The surface our nanobody covers is mostly helical, with loops at its edges. Leucine, isoleucine and methionine side chains give it greasy patches, and acidic residues lie alongside them. It belongs to the target, a protein of the lysozyme inhibitor LprI family from Aliarcobacter.

Here is the target sequence: MNRNILILGFTFLIATSSYALDCENAMDTYSLKECAKIDYDKADKKLNKTYKQVMSLLDDEGKELLKKSQRAWITFRDLNAEFQSDSMRGGTGQGLIYTSILTEMTIEREKELSIKLNQ

And here is the starting nanobody: QVQLVESGGGLVQAGGSLRLSCAASGFGSIIVYSRWYRQAPGKEREWVAAIYAFGRITYYADSVKGRFTISRDNAKNTVYLQMNSLKPEDTAVYYCNVLALVNPDQFQSYWGQGTQVTVSA

The predicted pose of the binder on its target:
């Protein structure tokens, strides 16, 4: 039946639920960049949560110091990621390296701030 | 000239531990991912663990989560797999895989020769 061809096409769509991004085994540029963004987003969300928690523990002067330090850190983070990815300038791999550096720095910043929560 | 050398395999009793190493040499490129795979006789190769080269983000197959730990030493260009609470079903040849960015637009996958892990009951 000609509707079996549509079912096969719809079967491909049903199979897309098993086409979920496989970051553990990713080896192509598209998958690697998407996985790097997912990892960055997770690290960024965790840092923002920790930042808010630390902020809530501080008096007004401490809050201002944390705000200033975080702004300076963001500027440094972005410039450092640009510098560390420059060897891949002009290629699609540059963005992957850039995002990966952002993620690493964000994880480390979260750990650094989280020390305040255990004091 | 690019070489991945696994070591640390062997025979161990159930409940024991082993630490696998994967030393990379001959690389002039940026390593993006380091991964461990394993293959038991008559089975397809399966993924075990991965570590992101720039971050501390690690991934584990459900079958090894909580028992295995992947780590790396950038100074030695070496990736480790600490395997604790080993079970007979962990018996396999373990392969190191490295995904490298060899130029701005090209990724290359490299495999080691494998190291045998045998877990006796």
């Amino acid at each position: 039946m000609n509707r079996n061809i549509l079912i096969l096409g719809f079967t491909f769509l049903i199979a897309t639920s098993s086409y979920a991004l496989d970051c553990e085994n990713a080896m192509d540029t598209y998958s690697l960049k998407e996985c790097a963004k997912i990892d960055y987003d997770k690290a960024d969300k965790k840092l923002n949560k920790t930042y808010k928690q630390v902020m809530s523990l501080l008096d007004d002067e401490g809050k201002e110091l944390l705000k200033k330090s975080q702004r300076a850190w963001i500027t440094f983070r972005d410039l450092n990621a640009e510098f560390q990815s420059d060897s891949m300038r002009g290629g699609t791999g540059q963005g992957l390296i850039y995002t990966s550096i952002l993620t690493e720095m964000t994880i480390e910043r979260e750990k650094e701030l989280s020390i305040k929560l255990n004091q | 000239q690019v070489q991945l050398v696994e070591s640390g395999g062997g025979l161990v009793q159930a409940g024991g531990s082993l630490r696998l190493s994967c030393a990379a040499s001959g690389f002039g490129s940026i390593i993006v991912y380091s991964r461990w795979y394993r293959q038991a006789p008559g089975k397809e190769r399966e993924w075990v663990a991965a570590i992101y080269a720039f971050g501390r983000i690690t991934y584990y197959a459900d079958s090894v989560k909580g028992r295995f730990t992947i780590s790396r030493d950038n100074a030695k260009n070496t990736v480790y797999l600490q395997m604790n609470s080993l079970k007979p079903e962990d018996t396999a040849v373990y392969y190191c895989n490295v995904l490298a960015l060899v130029n701005p637009d090209q990724f290359q996958s490299y495999w080691g020769q494998g190291t045998q892990v045998t877990v006796s009951a």

Residues are numbered sequentially along each chain, without any antibody numbering scheme. Every structure and outcome you will meet comes from computer modelling, and none has been tested in the lab.

At the start, the binder's CDR1 and framework meet the target loop around E24 and N25. CDR2 lies across helical residues from D39 to E108, and CDR3 covers the target's M27, L32, M88 and their neighbors. Substitutions are always in the binder, and we compare each mutant with the reference, the best design so far.

## Mutant 1: Y52T

We begin with Y52T in CDR2, which leaves predicted binding about the same. The tyrosine rests against target A36 and hydrogen bonds to S100. The shorter threonine gives up both and bonds to target E104 instead, while neighboring contacts shuffle. This looks like an even trade, and we keep the starting design.

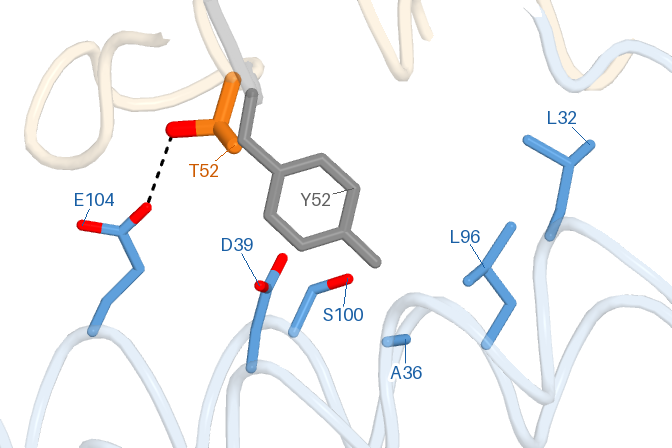
Y52T near target A36, S100 and E104, with the old side chain in gray, the new one in orange and target residues in blue. In every panel, a dashed line is a polar contact in that particular model; the text counts only contacts that most of the models share.

## Mutant 2: P104F/F107P

P104F/F107P, both in CDR3, comes out roughly level with the reference. In the reference, binder P104 touches target M88 and makes backbone hydrogen bonds with T92 and G93, while binder F107 covers target T29, L32 and L96. Moving a proline could reshape the loop, but the mutant cannot be placed reliably on the target. Treat this tie with caution; we keep neither substitution.

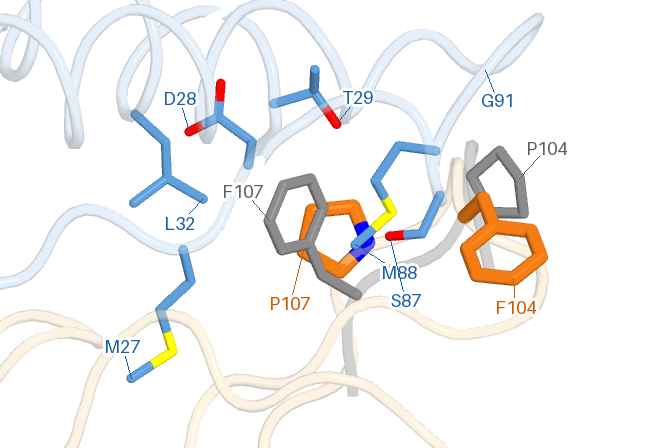
P104F/F107P beside target T29, L32 and M88.

## Mutant 3: R56G/L101K

With R56G/L101K, predicted binding is weaker. Binder R56, in CDR2, has a salt bridge to target E108, and binder L101, in CDR3, nestles among target M88, G93 and I97. The mutant's position is uncertain, so we cannot read new contacts. A charged lysine in that greasy spot could be costly, as could a flexible glycine in place of arginine. We cannot separate the two, and the reference stands.

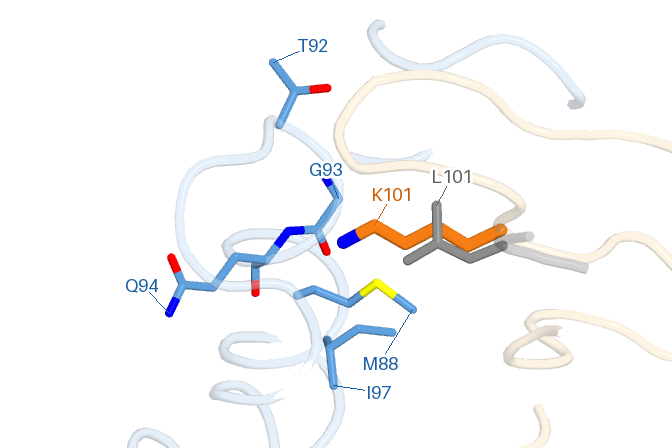
L101K near target M88, G93 and I97, with the mutant laid onto the earlier design's pose.

## Mutant 4: R56V/D105Y

R56V/D105Y is expected to make little difference. Valine loses the salt bridge to target E108 and finds no lasting partner. In CDR3, the aspartate's hydrogen bonds to target T92 give way to a tyrosine lying against G90 and G91, where the absence of side chains leaves room for a ring. The effects may both be small, or they may cancel. We stay with the reference.

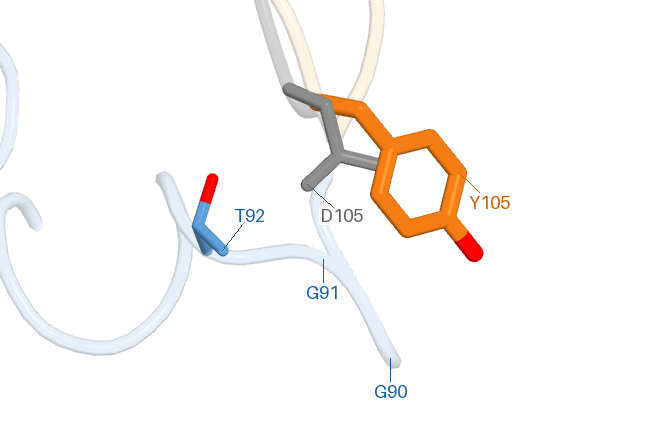
D105Y beside target G90, G91 and T92.

## Mutant 5: N97F/D105Y

Next is N97F/D105Y, which is expected to hurt. Binder N97, at the base of CDR3, only grazes target M27, and D105 bonds to target T92; the mutant has no dependable binding geometry to compare. Since the previous mutant tolerated D105Y, suspicion falls on the bulky phenylalanine, perhaps disturbing the loop's base. But it is never tried alone, and we drop the pair.

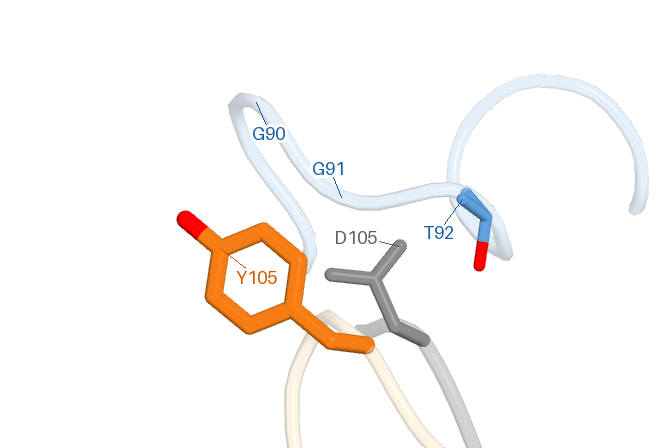
D105Y with the target loop at G90, G91 and T92.

## Mutant 6: I30D/F107R

Predicted binding weakens with I30D/F107R. Binder I30, in CDR1, leans on target M88, and F107 covers target T29, L32 and L96. Both substitutions put a charge where a hydrophobic side chain meets a largely nonpolar surface. That is a plausible cost, though the mutant's placement is too uncertain to confirm it or to blame either one. The reference is unchanged.

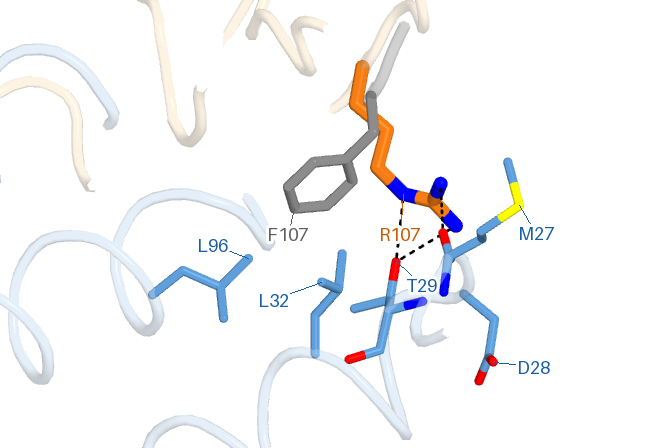
F107R near target T29, L32 and L96.

## Mutant 7: G55S

G55S, in CDR2, is expected to help. The glycine hardly reaches target E104, whereas serine sits against it. A small polar side chain suits this acidic neighbor, and it may also steady the loop. Indeed, binder R56 now forms salt bridges with both E104 and E108 of the target. This mutant becomes our reference.

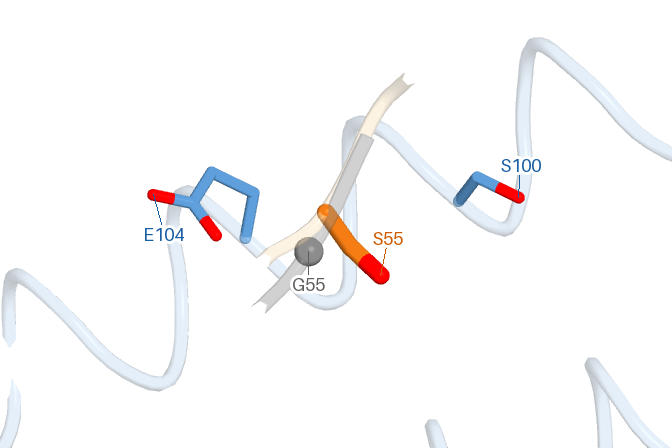
G55S beside target S100 and E104.

## Mutant 8: R56D

For R56D, predicted binding is much weaker. Besides its salt bridges, the arginine makes a backbone hydrogen bond to target E104 and touches I107, though it sits near the like charge of K111. With aspartate, no trustworthy arrangement of the complex emerges. Remember that valine here was tolerated alongside D105Y, so the likelier problem is a negative charge facing the target's glutamates, more than the missing arginine. We keep R56.

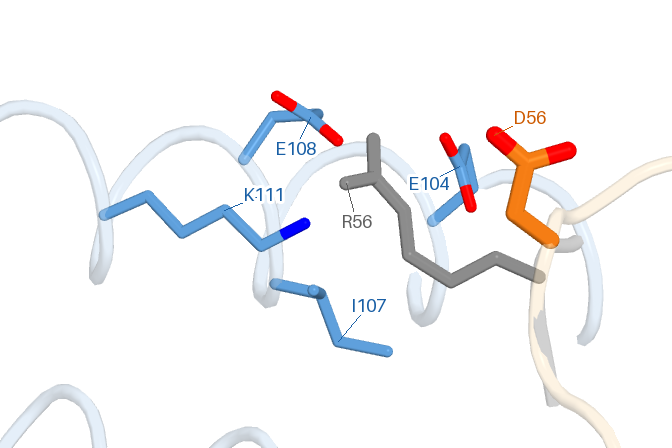
R56D near target E104, I107, E108 and K111.

## Mutant 9: Y52S

Now Y52S, and predicted binding is much stronger. In the current reference, the tyrosine merely brushes target L32, C35, A36, D39, L96 and S100. Serine only just reaches S100, so new contacts do not explain the gain. Perhaps removing a poorly seated ring lets CDR2 settle. Yet threonine brought no gain before G55S was present, so the exact side chain or its surroundings must also matter. We carry Y52S forward.

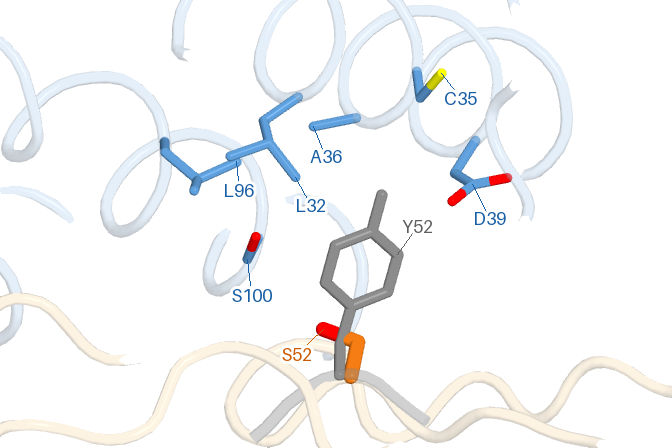
Y52S among target L32, A36, D39, L96 and S100.

## Mutant 10: F54I/Y59K

F54I/Y59K, both in CDR2, strengthens predicted binding. Isoleucine covers the same target residues as phenylalanine: I97, S100 and I101. Lysine replaces the tyrosine's hydrogen bond to target D39 with a salt bridge. Elsewhere, binder D105 gains a hydrogen bond to target T92 and F107 reaches G93, while binder S55 leaves target S100. The charge pairing is an appealing explanation, but the credit belongs to the substitutions together, and both enter the reference.

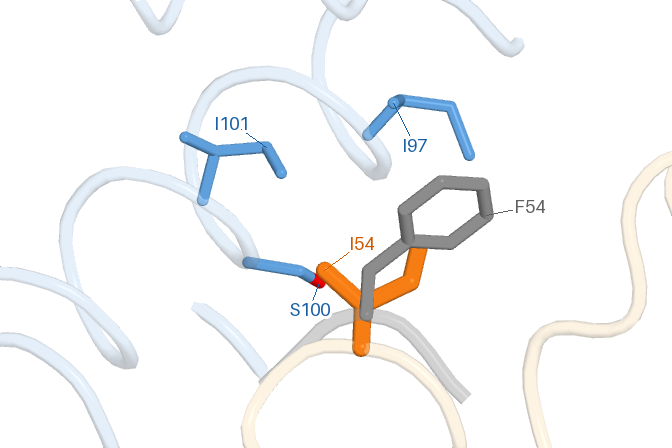
F54I against target I97, S100 and I101.

## Mutant 11: I57V

Trimming CDR2 with I57V has no clear effect on predicted binding. Isoleucine touches target D39 and I107; valine, one carbon smaller, keeps only D39. Meanwhile binder S55 regains target S100. The longer reach seems dispensable, but with nothing gained overall, the reference stays.

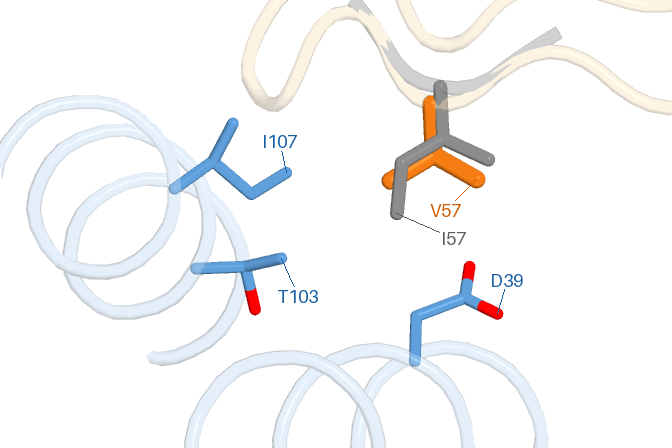
I57V near target D39, T103 and I107.

## Mutant 12: I30R

I30R is expected neither to help nor to hurt. The isoleucine's contact with target M88 is exchanged for contact with I97 and a hydrogen bond to the backbone of Q84. Arginine's long stem can lie on a nonpolar surface while its tip finds a polar partner, which may be why this charge is tolerated. We retain isoleucine.

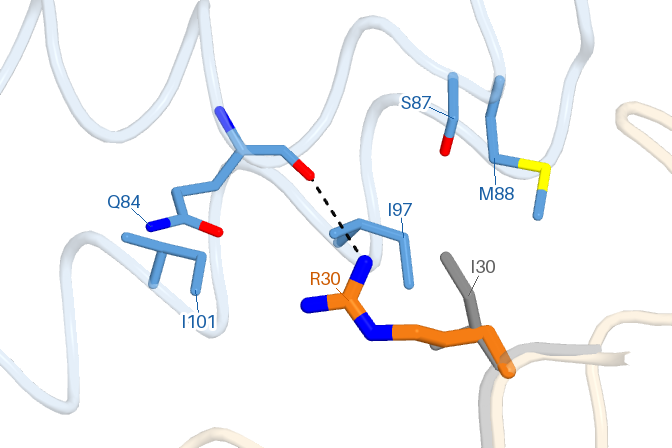
I30R near target Q84, M88 and I97.

## Mutant 13: I57V/F107V

With I57V/F107V, predicted binding is stronger. V57 again keeps target D39 and loses I107. In CDR3, the phenylalanine spreads over target T29, L32, G93 and L96, while valine sits against M27 and L32. Binder Y37 gains a hydrogen bond to the backbone of target E24, and S55 gains contact with S100 and E104, although binder D105 loses a bond to T92.

Because I57V alone was neutral on this same reference, F107V probably makes the difference, at least in its company. A compact hydrophobic side chain may let the whole binder seat better. We adopt both substitutions.

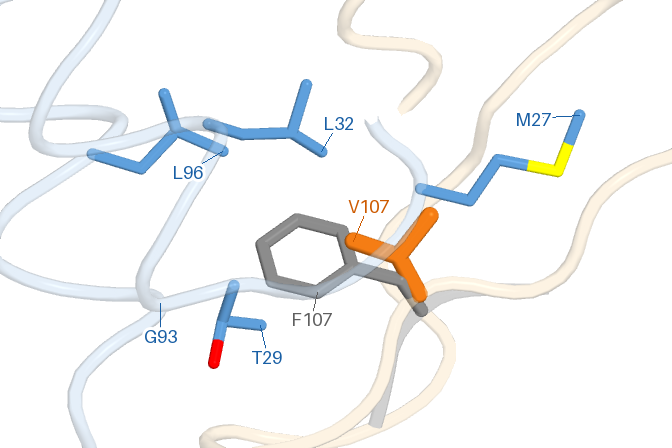
F107V near target M27, T29, L32 and L96.

## Mutant 14: N103D

Predicted binding holds steady with N103D in CDR3. Asparagine and aspartate alike only skim target M88. With so little contact, the added charge apparently has little to attract or repel, and we leave the reference alone.

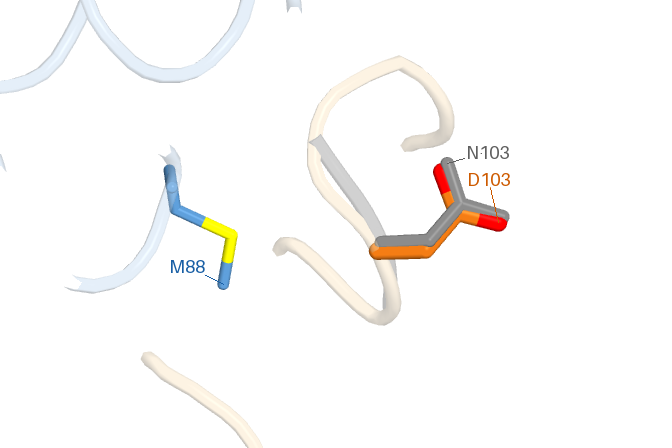
N103D beside target M88.

## Mutant 15: R56Q

R56Q leaves predicted binding essentially unchanged. Arginine's salt bridges with target E104 and E108 disappear, and glutamine makes no persistent contact. Those bridges seem to be worth little on balance, perhaps because water competes for the charges. This fits the idea that aspartate's trouble was repulsion. The reference keeps its arginine.

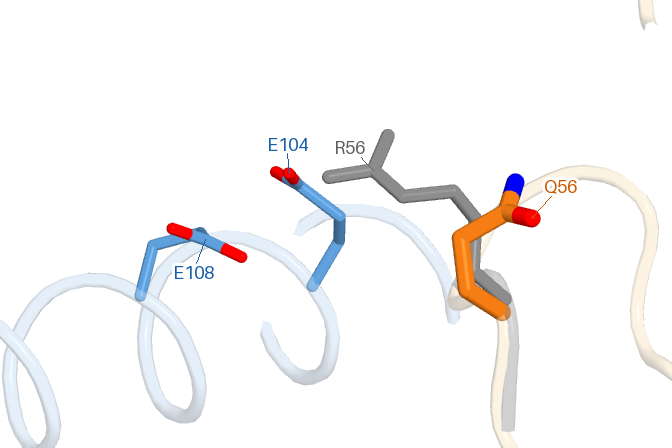
R56Q facing target E104 and E108.

## Mutant 16: Y33M/D105W

Y33M/D105W ends up about even in predicted binding. In CDR1, methionine loses the tyrosine's contact with target L32. In CDR3, tryptophan gives up the aspartate's bond to the target's T92 backbone, but lies on G91, bonds to the G90 backbone, and uses its own backbone to bond to T29. Binder R35 also gains a bond to the backbone of target E24. Gains and losses may balance, and neither substitution goes forward.

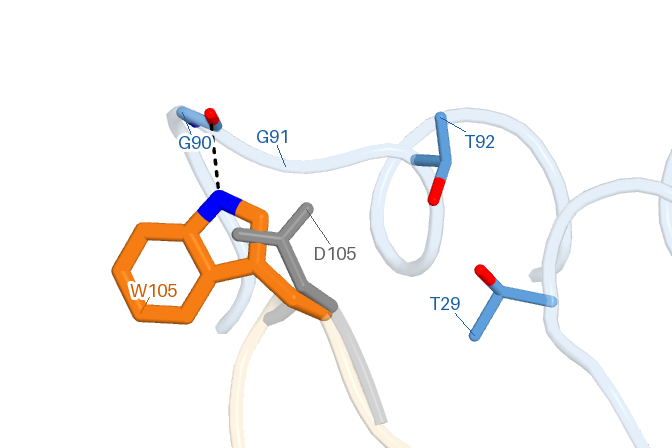
D105W near target T29, G90, G91 and T92.

## Mutant 17: S52R

For S52R, the expected effect is negligible. Serine scarcely meets target S100, whereas arginine reaches out to form salt bridges with E24 and D39. Binder R35 and K59 gain contacts with target E24, but K59 also comes near the positive K42. Binder S55 loses target S100, and V107 loses M27. These costs may offset the new bridges, and we keep serine. Notice that a large residue can fit here, so size alone cannot explain the tyrosine result.

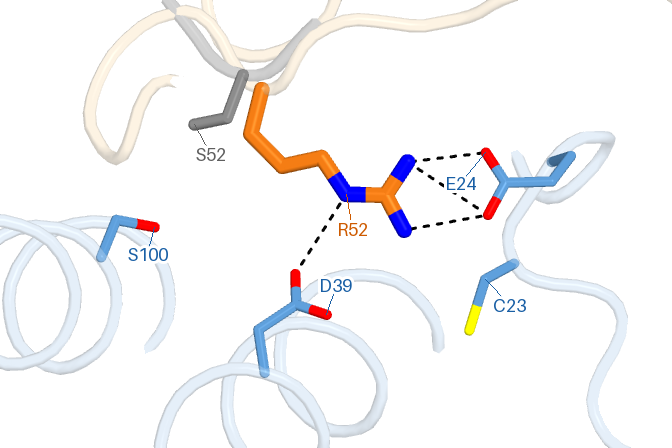
S52R near target E24, D39 and S100.

## The design we end with

The best design overall is mutant 13, carrying Y52S/F54I/G55S/I57V/Y59K/F107V. Its predicted binding is much stronger than the starting nanobody's, and its interface is modelled with confidence.

Here is its sequence: QVQLVESGGGLVQAGGSLRLSCAASGFGSIIVYSRWYRQAPGKEREWVAAISAISRVTKYADSVKGRFTISRDNAKNTVYLQMNSLKPEDTAVYYCNVLALVNPDQVQSYWGQGTQVTVSA

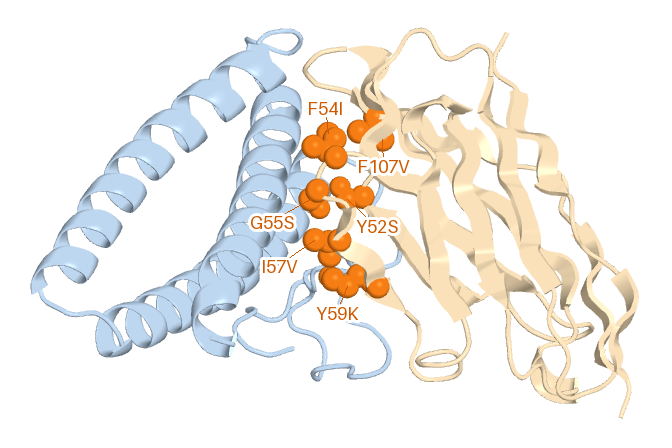
The whole final complex, with the target in pale blue, the binder in pale orange and side chains that differ from the start as orange spheres.

So what does this target want? The predictions favor hydrophobic side chains over its greasy patches: binder I54 on target I97 and I101, binder L101 by target M88 and I97, and binder L99 and a compact V107 on target M27 and L32. Binder P104 adds backbone bonds to target T92 and G93. Binder R35 and Y37 hydrogen bond to the target loop from C23 to A26, though neither is ever varied.

In CDR2, the predictions favor serine at binder positions 52 and 55, with the largest single gain coming from Y52S. Lysine at 59, facing target D39, is favored together with isoleucine at 54. Position 56 can be positive or neutral, and binder positions 30, 57, 103 and 105 show some latitude.

Above all, the predictions argue against a negative charge at binder position 56, opposite target E104 and E108. More tentatively, since these come in pairs, they discourage a charge at binder positions 101 or 107, aspartate at 30 and a bulky ring at 97. And an extra salt bridge or a larger ring does not by itself promise stronger predicted binding.